# Side-chain replacements in a nanobody against RelE/StbE

The target was the bacterial mRNA interferase RelE/StbE: MDMYEVTLSKAAKKSIENLPMVDRKKLNRLIDSLKTTGPMQPSFRNFSKLGKDTYHCHLSYSWVACWRNENGTLTIEVYYVGSREKAPY

The starting nanobody, numbered sequentially like the target, was: EVQLVESGGGLVQPGGSLRLSCAASGFSISDYLMGWFRQAPGQEREFVALIAADGLYTDYSDSARGRFTISRDNAKNTVYLQMNSLKPEDTGVYFCAASDGVNGKKPEGYKYWGQGTQVTVSS

Computed backbone of the complex, before any changes:
Amino acid sequence: MDMYEVTLSKAAKKSIENLPMVDRKKLNRLIDSLKTTGPMQPSFRNFSKLGKDTYHCHLSYSWVACWRNENGTLTIEVYYVGSREKAPY
Amino acid sequence: EVQLVESGGGLVQPGGSLRLSCAASGFSISDYLMGWFRQAPGQEREFVALIAADGLYTDYSDSARGRFTISRDNAKNTVYLQMNSLKPEDTGVYFCAASDGVNGKKPEGYKYWGQGTQVTVSS
Repeated sequence: MDMYEVTLSKAAKKSIENLPMVDRKKLNRLIDSLKTTGPMQPSFRNFSKLGKDTYHCHLSYSWVACWRNENGTLTIEVYYVGSREKAPY
Repeated sequence: EVQLVESGGGLVQPGGSLRLSCAASGFSISDYLMGWFRQAPGQEREFVALIAADGLYTDYSDSARGRFTISRDNAKNTVYLQMNSLKPEDTGVYFCAASDGVNGKKPEGYKYWGQGTQVTVSS
């Protein structure tokens, strides 16, 4: 049963179209885990709490995902999926 | 009142080292991604280093990588920048800043700023 609603920004949805298959599978697992357990995902590679409401992990060496969860809500937005070099953190 | 206060700047010869400190008051840095920027006269503020709120992620500009180390001590509410192998090109005012964790390599991503501390690398 999902405890959180997970959305993706328009930019993140577009970036997924070019994501390698392996990284897309990892992203899908991340999204499923976000839905069921929330924003803290220490089992994912290089997970870090960036700020108060912002988090990231690496899908692979080259690709990262960033998400936010406003404290006290059951909503999570994945606002970045893309190259590690261009990540907005 | 929210305040960031940098210290530890000064005059140093090329090849030398300095350790900058940034003491925060009025808020806890434990919730913030922290960064260091520098600014030479006539130039825009330049990203130097960042460290995530939980301390598990750091990143550096190309010029700082391998020479500078950012760290944080959340219990002391303080962020540090250890600068080794200093070059004249490192001369400038160094600013500590706090971010919500978005756009941490750009000045626009930072909510609170310190007054800066002068670093001068010269013979």

Nothing here was measured: the structures were predicted, and each outcome came from comparing computed interfaces.

## Round 1: G104D

G104, in the nanobody's CDR3, lay at the edge of contact with target residues P88 and Y89. With aspartate in its place, the design was expected to be a much weaker binder, and the starting sequence remained the working design. The variant could not be placed reliably on the target. Glycine takes little room and permits unusual backbone angles, and the loop may have needed either property.

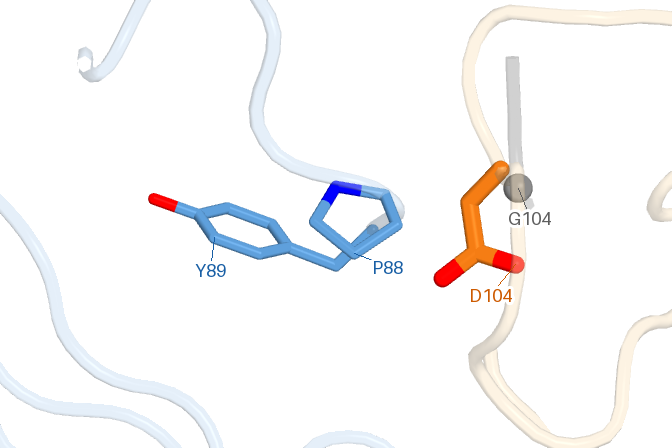
G104D beside target residues P88 and Y89, with the old residue in gray, the new one in orange and the target's residues in blue. Throughout, dashed lines are the polar contacts of just the one model drawn; the description keeps to bonds found in a majority of the models.

## Round 2: L33N+D54N

In CDR1, L33 rested against target L50 and shared a backbone hydrogen bond with it. In CDR2, D54 lay against target S48 and K49 and hydrogen-bonded to both. The double replacement underperformed badly in silico and was dropped. No dependable complex emerged. Asparagine would make position 33 polar and remove the negative charge beside K49, and either change could have been responsible.

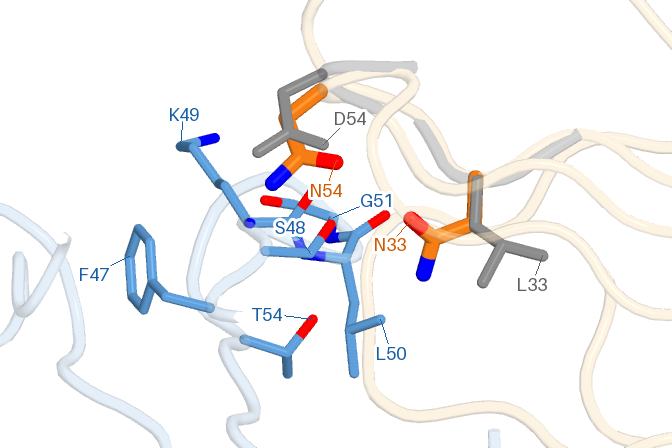
L33N+D54N, overlaid on the working design's pose, near target residues S48, K49 and L50.

## Round 3: A53H+N103V

The backbone of CDR2 residue A53 bonded to those of target K49 and L50, and the residue sat against G51. N103, in CDR3, made a backbone hydrogen bond with target P88. Together, these replacements were predicted to be strongly deleterious and were discarded. The binding geometry became uncertain. Histidine may have been too large for so close an approach, although its effect could not be separated from that of valine.

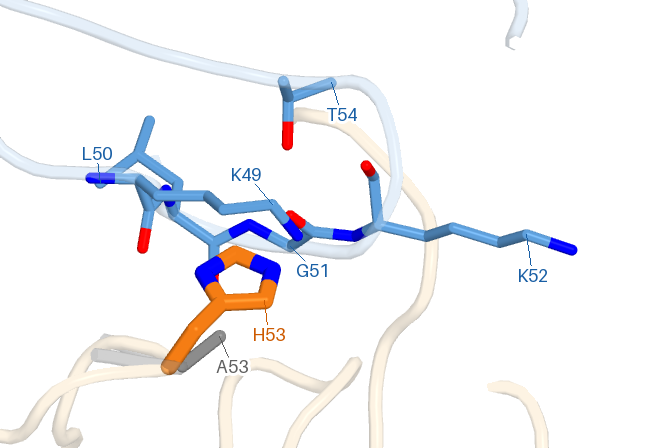
A53H, superimposed on the working design's pose, with target residues K49, L50 and G51.

## Round 4: L33I

This replacement exchanged L33, the CDR1 residue lying against target L50, for its isomer. A much weaker binder was predicted, so leucine stayed. There was no trustworthy model of the new contacts. Isoleucine is similarly hydrophobic but branches closer to the main chain, which suggests that shape mattered here, perhaps for preserving the backbone bond to L50.

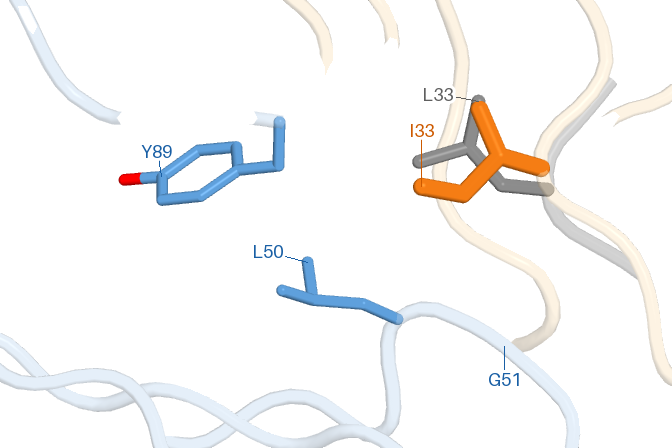
L33I near target residues L50, G51 and Y89.

## Round 5: Y57L

The CDR2 residue Y57 leaned against two target rings, H56 and Y89. The leucine variant outperformed the starting sequence in silico and became the working design. L57 kept the contact with Y89 but not the one with H56, and nanobody L33 lost its packing against target L50. These losses did not explain the gain, though a smaller nonpolar side chain may have fitted more easily beside Y89.

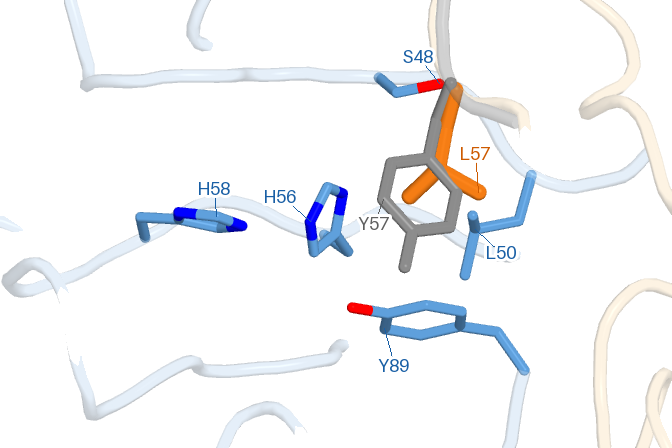
Y57L among target residues L50, H56 and Y89.

## Round 6: L56S+V102L

L56, in CDR2, only grazed target F47 and S48, while V102, in CDR3, rested on target Y79. The pair was predicted to be neutral and was not carried forward.

S56 remained peripheral, and the longer L102 reached target T54 as well as Y79. Nanobody L33 regained its packing with target L50, and G104 formed a backbone bond with target P88, but D54 lost its hydrogen bond to target S48. The gains and the loss may have offset each other.

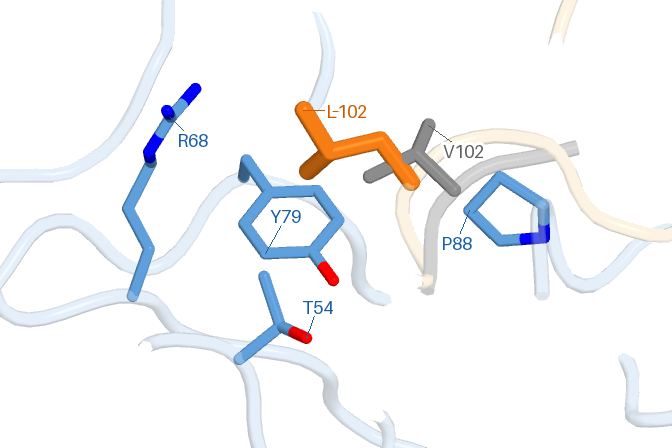
V102L with target residues T54, R68, Y79 and P88.

## Round 7: D31R+G101Y

D31, in CDR1, lay against target K52, and their backbones were hydrogen-bonded. G101, in CDR3, made glancing contact with target L50, G51, T54, Y79, P88 and Y89. In silico, the variant underperformed the working design by a wide margin and was set aside. Its position on the target was unresolved. Arginine could have been repelled by K52, or tyrosine could have overfilled the space around position 101.

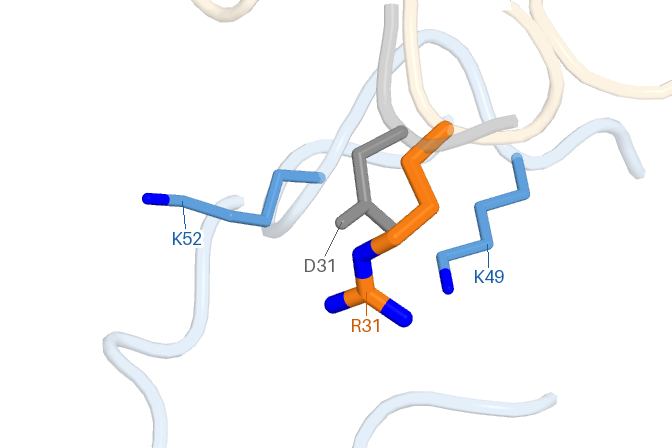
D31R beside target residues K49 and K52.

## Round 8: A52I

The small CDR2 residue A52 nestled against target L50. Isoleucine there was predicted to be highly deleterious, and alanine was retained. No reliable arrangement of the complex was found. A larger hydrophobic group can look attractive next to a leucine, but here it probably held CDR2 too far from the target for the neighboring backbone bonds to form.

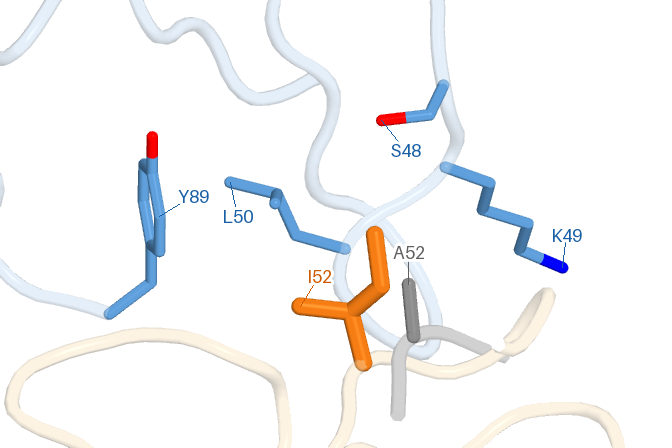
A52I near target residues S48, K49, L50 and Y89.

## Round 9: A53W

Tryptophan replaced A53, which touched target G51 and bonded through its backbone to K49 and L50. The result was expected to be a far weaker binder and was not kept. It had no convincing placement on the target. Because this replacement came alone, it showed that a bulky residue at position 53 was enough to spoil the prediction, plausibly by crowding the target loop.

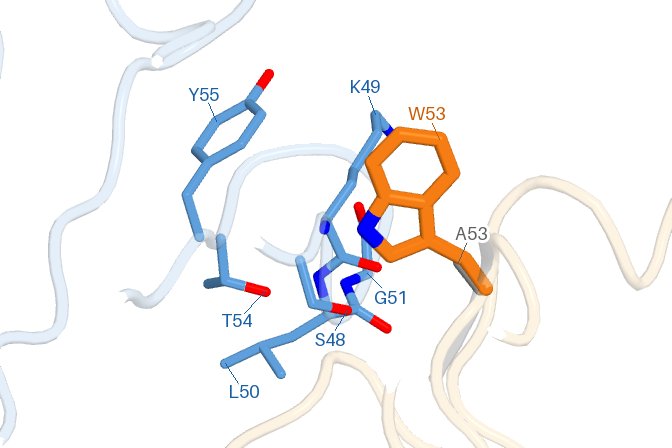
A53W, laid onto the working design's pose, with target residues K49, L50, G51 and Y55.

## Round 10: D100Y

D100, in CDR3, used its backbone to hydrogen-bond to target T54. The tyrosine variant underperformed in silico, leaving the working design unchanged. Y100 made the same bond, so the contacts did not account for the decline. One possibility is that aspartate's charge complemented the nearby target K52.

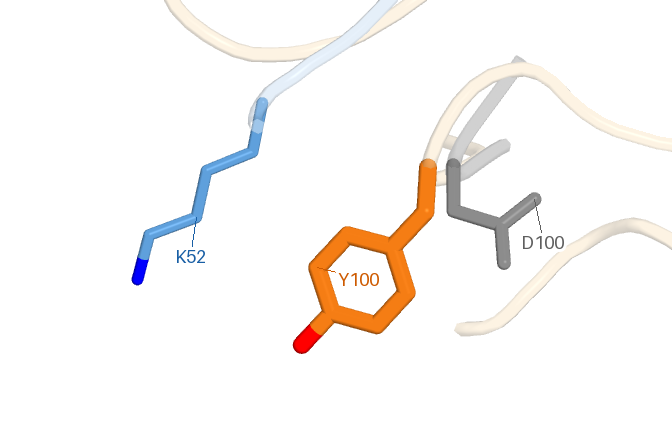
D100Y beside target residue K52.

## Round 11: L56R+K105R

Both original residues had only marginal contacts, L56 of CDR2 with target F47 and S48, and K105 of CDR3 with target Y89. The double replacement was expected to give a stronger binder, and it joined Y57L in the working design.

R56 hydrogen-bonded to the backbone of target F47. R105 reached the backbones of target R84, E85 and A87, while its own backbone bonded with that of Y89. Arginine's flat guanidinium group can donate hydrogen bonds in several directions, which likely suited the exposed carbonyls of these loops. Neither replacement was tested alone, so the credit belonged to the pair.

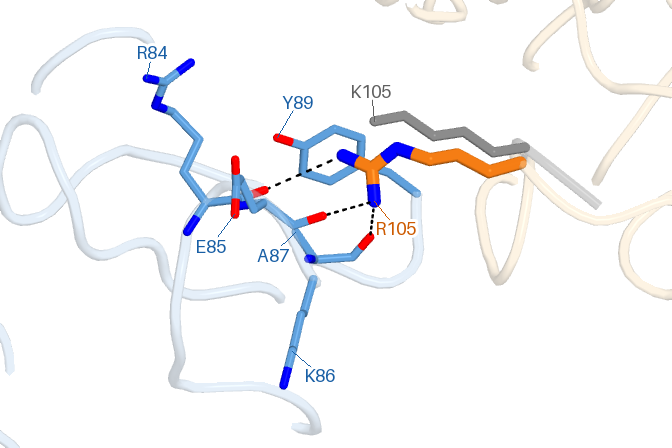
K105R with target residues R84, E85, A87 and Y89.

## Round 12: A52T

A52, the CDR2 alanine against target L50, was enlarged modestly to threonine. This was predicted to be severely deleterious and was rejected. T52 still touched L50, but nanobody D54 lost its hydrogen bond to target S48. That bond had also vanished in the neutral round 6, so its loss may not have been the whole cause. Taken with A52I, the result suggested little room for a branched side chain.

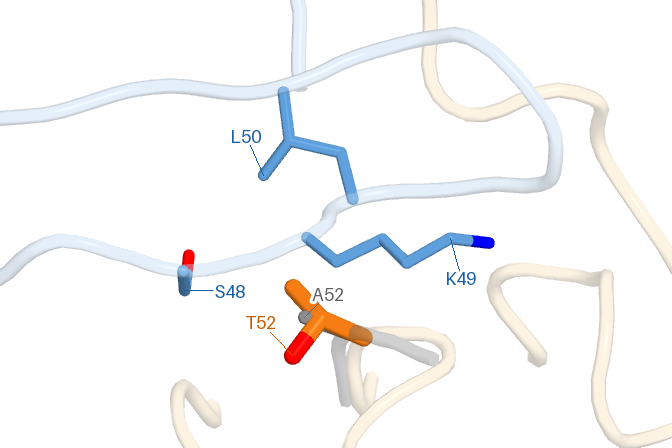
A52T next to target residues S48, K49 and L50.

## Round 13: A52E+A53Y

These adjacent CDR2 alanines met target L50 and G51, with A53 also supplying backbone bonds to K49 and L50. Replacing both gave a design that greatly underperformed in silico, and the alanines stayed. The modelled complex was too uncertain to interpret. Glutamate would bring a charge against a nonpolar leucine and tyrosine would add bulk, so crowding again offered a plausible reason.

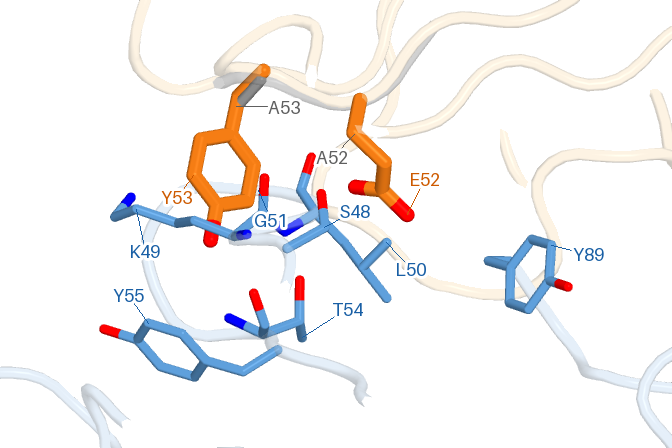
A52E+A53Y, overlaid on the working design's pose, near target residues K49, L50 and G51.

## Round 14: A52W+R105W

A52 sat against target L50, while R105 tied CDR3 to the backbones of target R84, E85, A87 and Y89. With tryptophan at both positions, the nanobody was expected to be a much weaker binder, and neither replacement was adopted. No credible binding mode appeared. Tryptophan probably did not fit at position 52 and could not reproduce arginine's hydrogen bonding at 105, but the share of each was unknown.

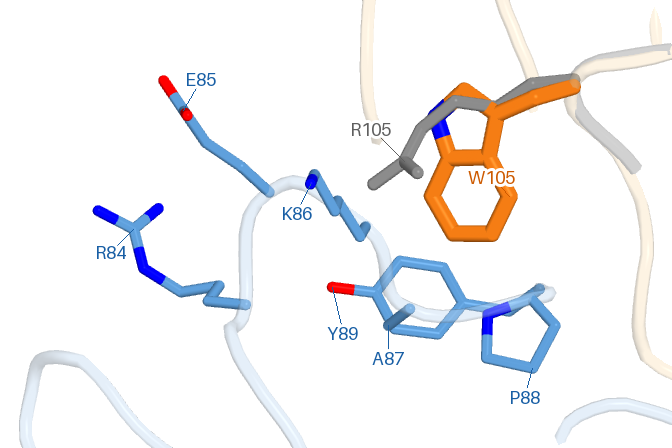
R105W, superimposed on the working design's pose, beside target residues R84 through Y89.

## Round 15: G104E

In the working design, G104 of CDR3 now shared a backbone hydrogen bond with target Y89. The prediction for glutamate was strongly deleterious, so glycine remained. As with G104D, the new contacts could not be established. Both replacements were acidic, which left open whether charge, size or lost backbone freedom was the obstacle.

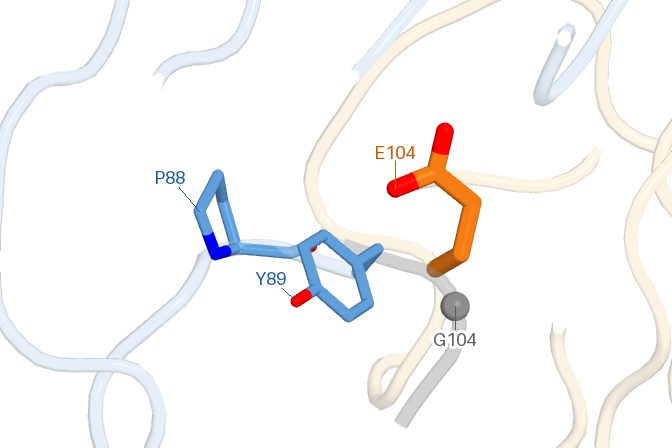
G104E near target residues P88 and Y89.

## Round 16: D54T+G101R

D54 linked CDR2 to target S48 and K49 through packing and hydrogen bonds. G101, in CDR3, skimmed a target surface that included L50, T54 and Y79. This variant underperformed heavily in silico and went no further. Its orientation on the target was undetermined. Threonine may have disrupted aspartate's bonds, and arginine, like tyrosine earlier, may have been too large for position 101.

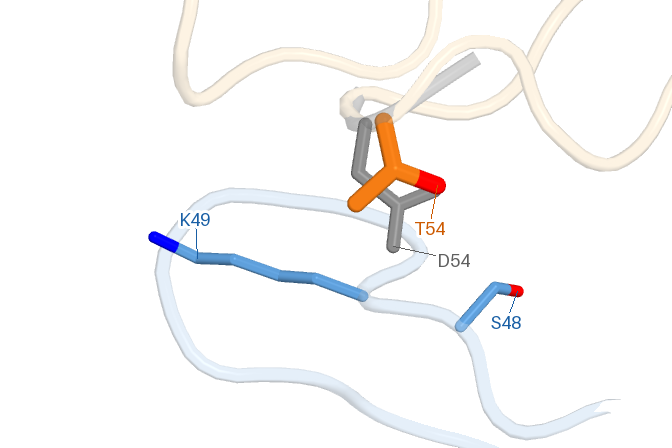
D54T beside target residues S48 and K49.

## Round 17: D54T+D59Y

D54, the partner of target S48 and K49, was replaced along with another CDR2 residue, D59, which only brushed target Y89. A far weaker binder was expected, and the working design stood.

T54 kept its packing and backbone-to-backbone bond with K49, but lost the S48 contacts and the side-chain bond to K49's backbone. Y59 found no consistent partner. In CDR3, the backbones of G104 and R105 let go of target Y89, although R105's side chain bonded to its backbone instead. The loss of aspartate's bonds was a likely contributor, but D59Y could also have done harm.

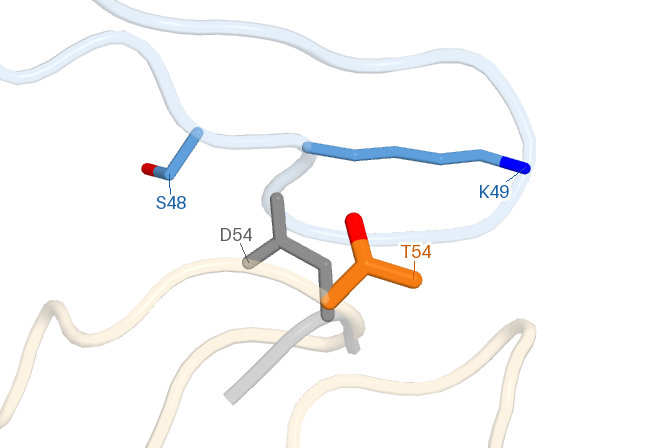
D54T with target residues S48 and K49.

## The final design and what the target favored

The best design was the one from round 11, carrying L56R+Y57L+K105R: EVQLVESGGGLVQPGGSLRLSCAASGFSISDYLMGWFRQAPGQEREFVALIAADGRLTDYSDSARGRFTISRDNAKNTVYLQMNSLKPEDTGVYFCAASDGVNGRKPEGYKYWGQGTQVTVSS

It was expected to be a much stronger binder than the starting nanobody, and its interface was predicted with confidence. In this model, L57 touched both H56 and Y89 of the target, and L33 rested against Y89 while keeping its backbone bond with L50.

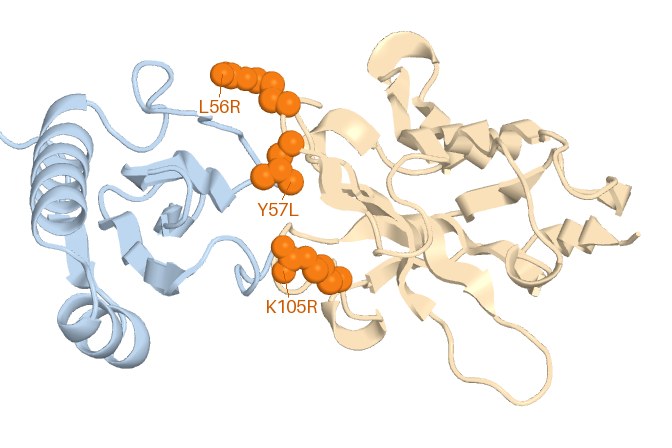
The whole final complex, with the target in pale blue, the nanobody in pale orange and the side chains that differ from the start as orange spheres.

The predictions favored a close backbone-to-backbone fit along two target loops. The loop from F47 to K52 was held by nanobody D31, L33, A52, A53 and D54. Alanine was preferred at 52 and 53, and leucine over isoleucine at 33. Aspartate appeared well suited to 31 and 54, each beside a target lysine, although both were only replaced in pairs. At the loop from R84 to Y89, the backbones of nanobody N103, G104 and R105 bonded to P88 and Y89. D100 and V102 added contacts with target T54 and Y79.

The predicted gains came from leucine at 57, against target Y89, and from the paired arginines at 56 and 105, which turned marginal contacts into hydrogen bonds with the target's backbone. The predictions argued against larger residues at 52 and 53, acidic residues at 104, tyrosine at 100 and, less certainly, bulk at 101. Overall, they favored small residues where the backbones met and long hydrogen-bond donors where target carbonyls lay within reach.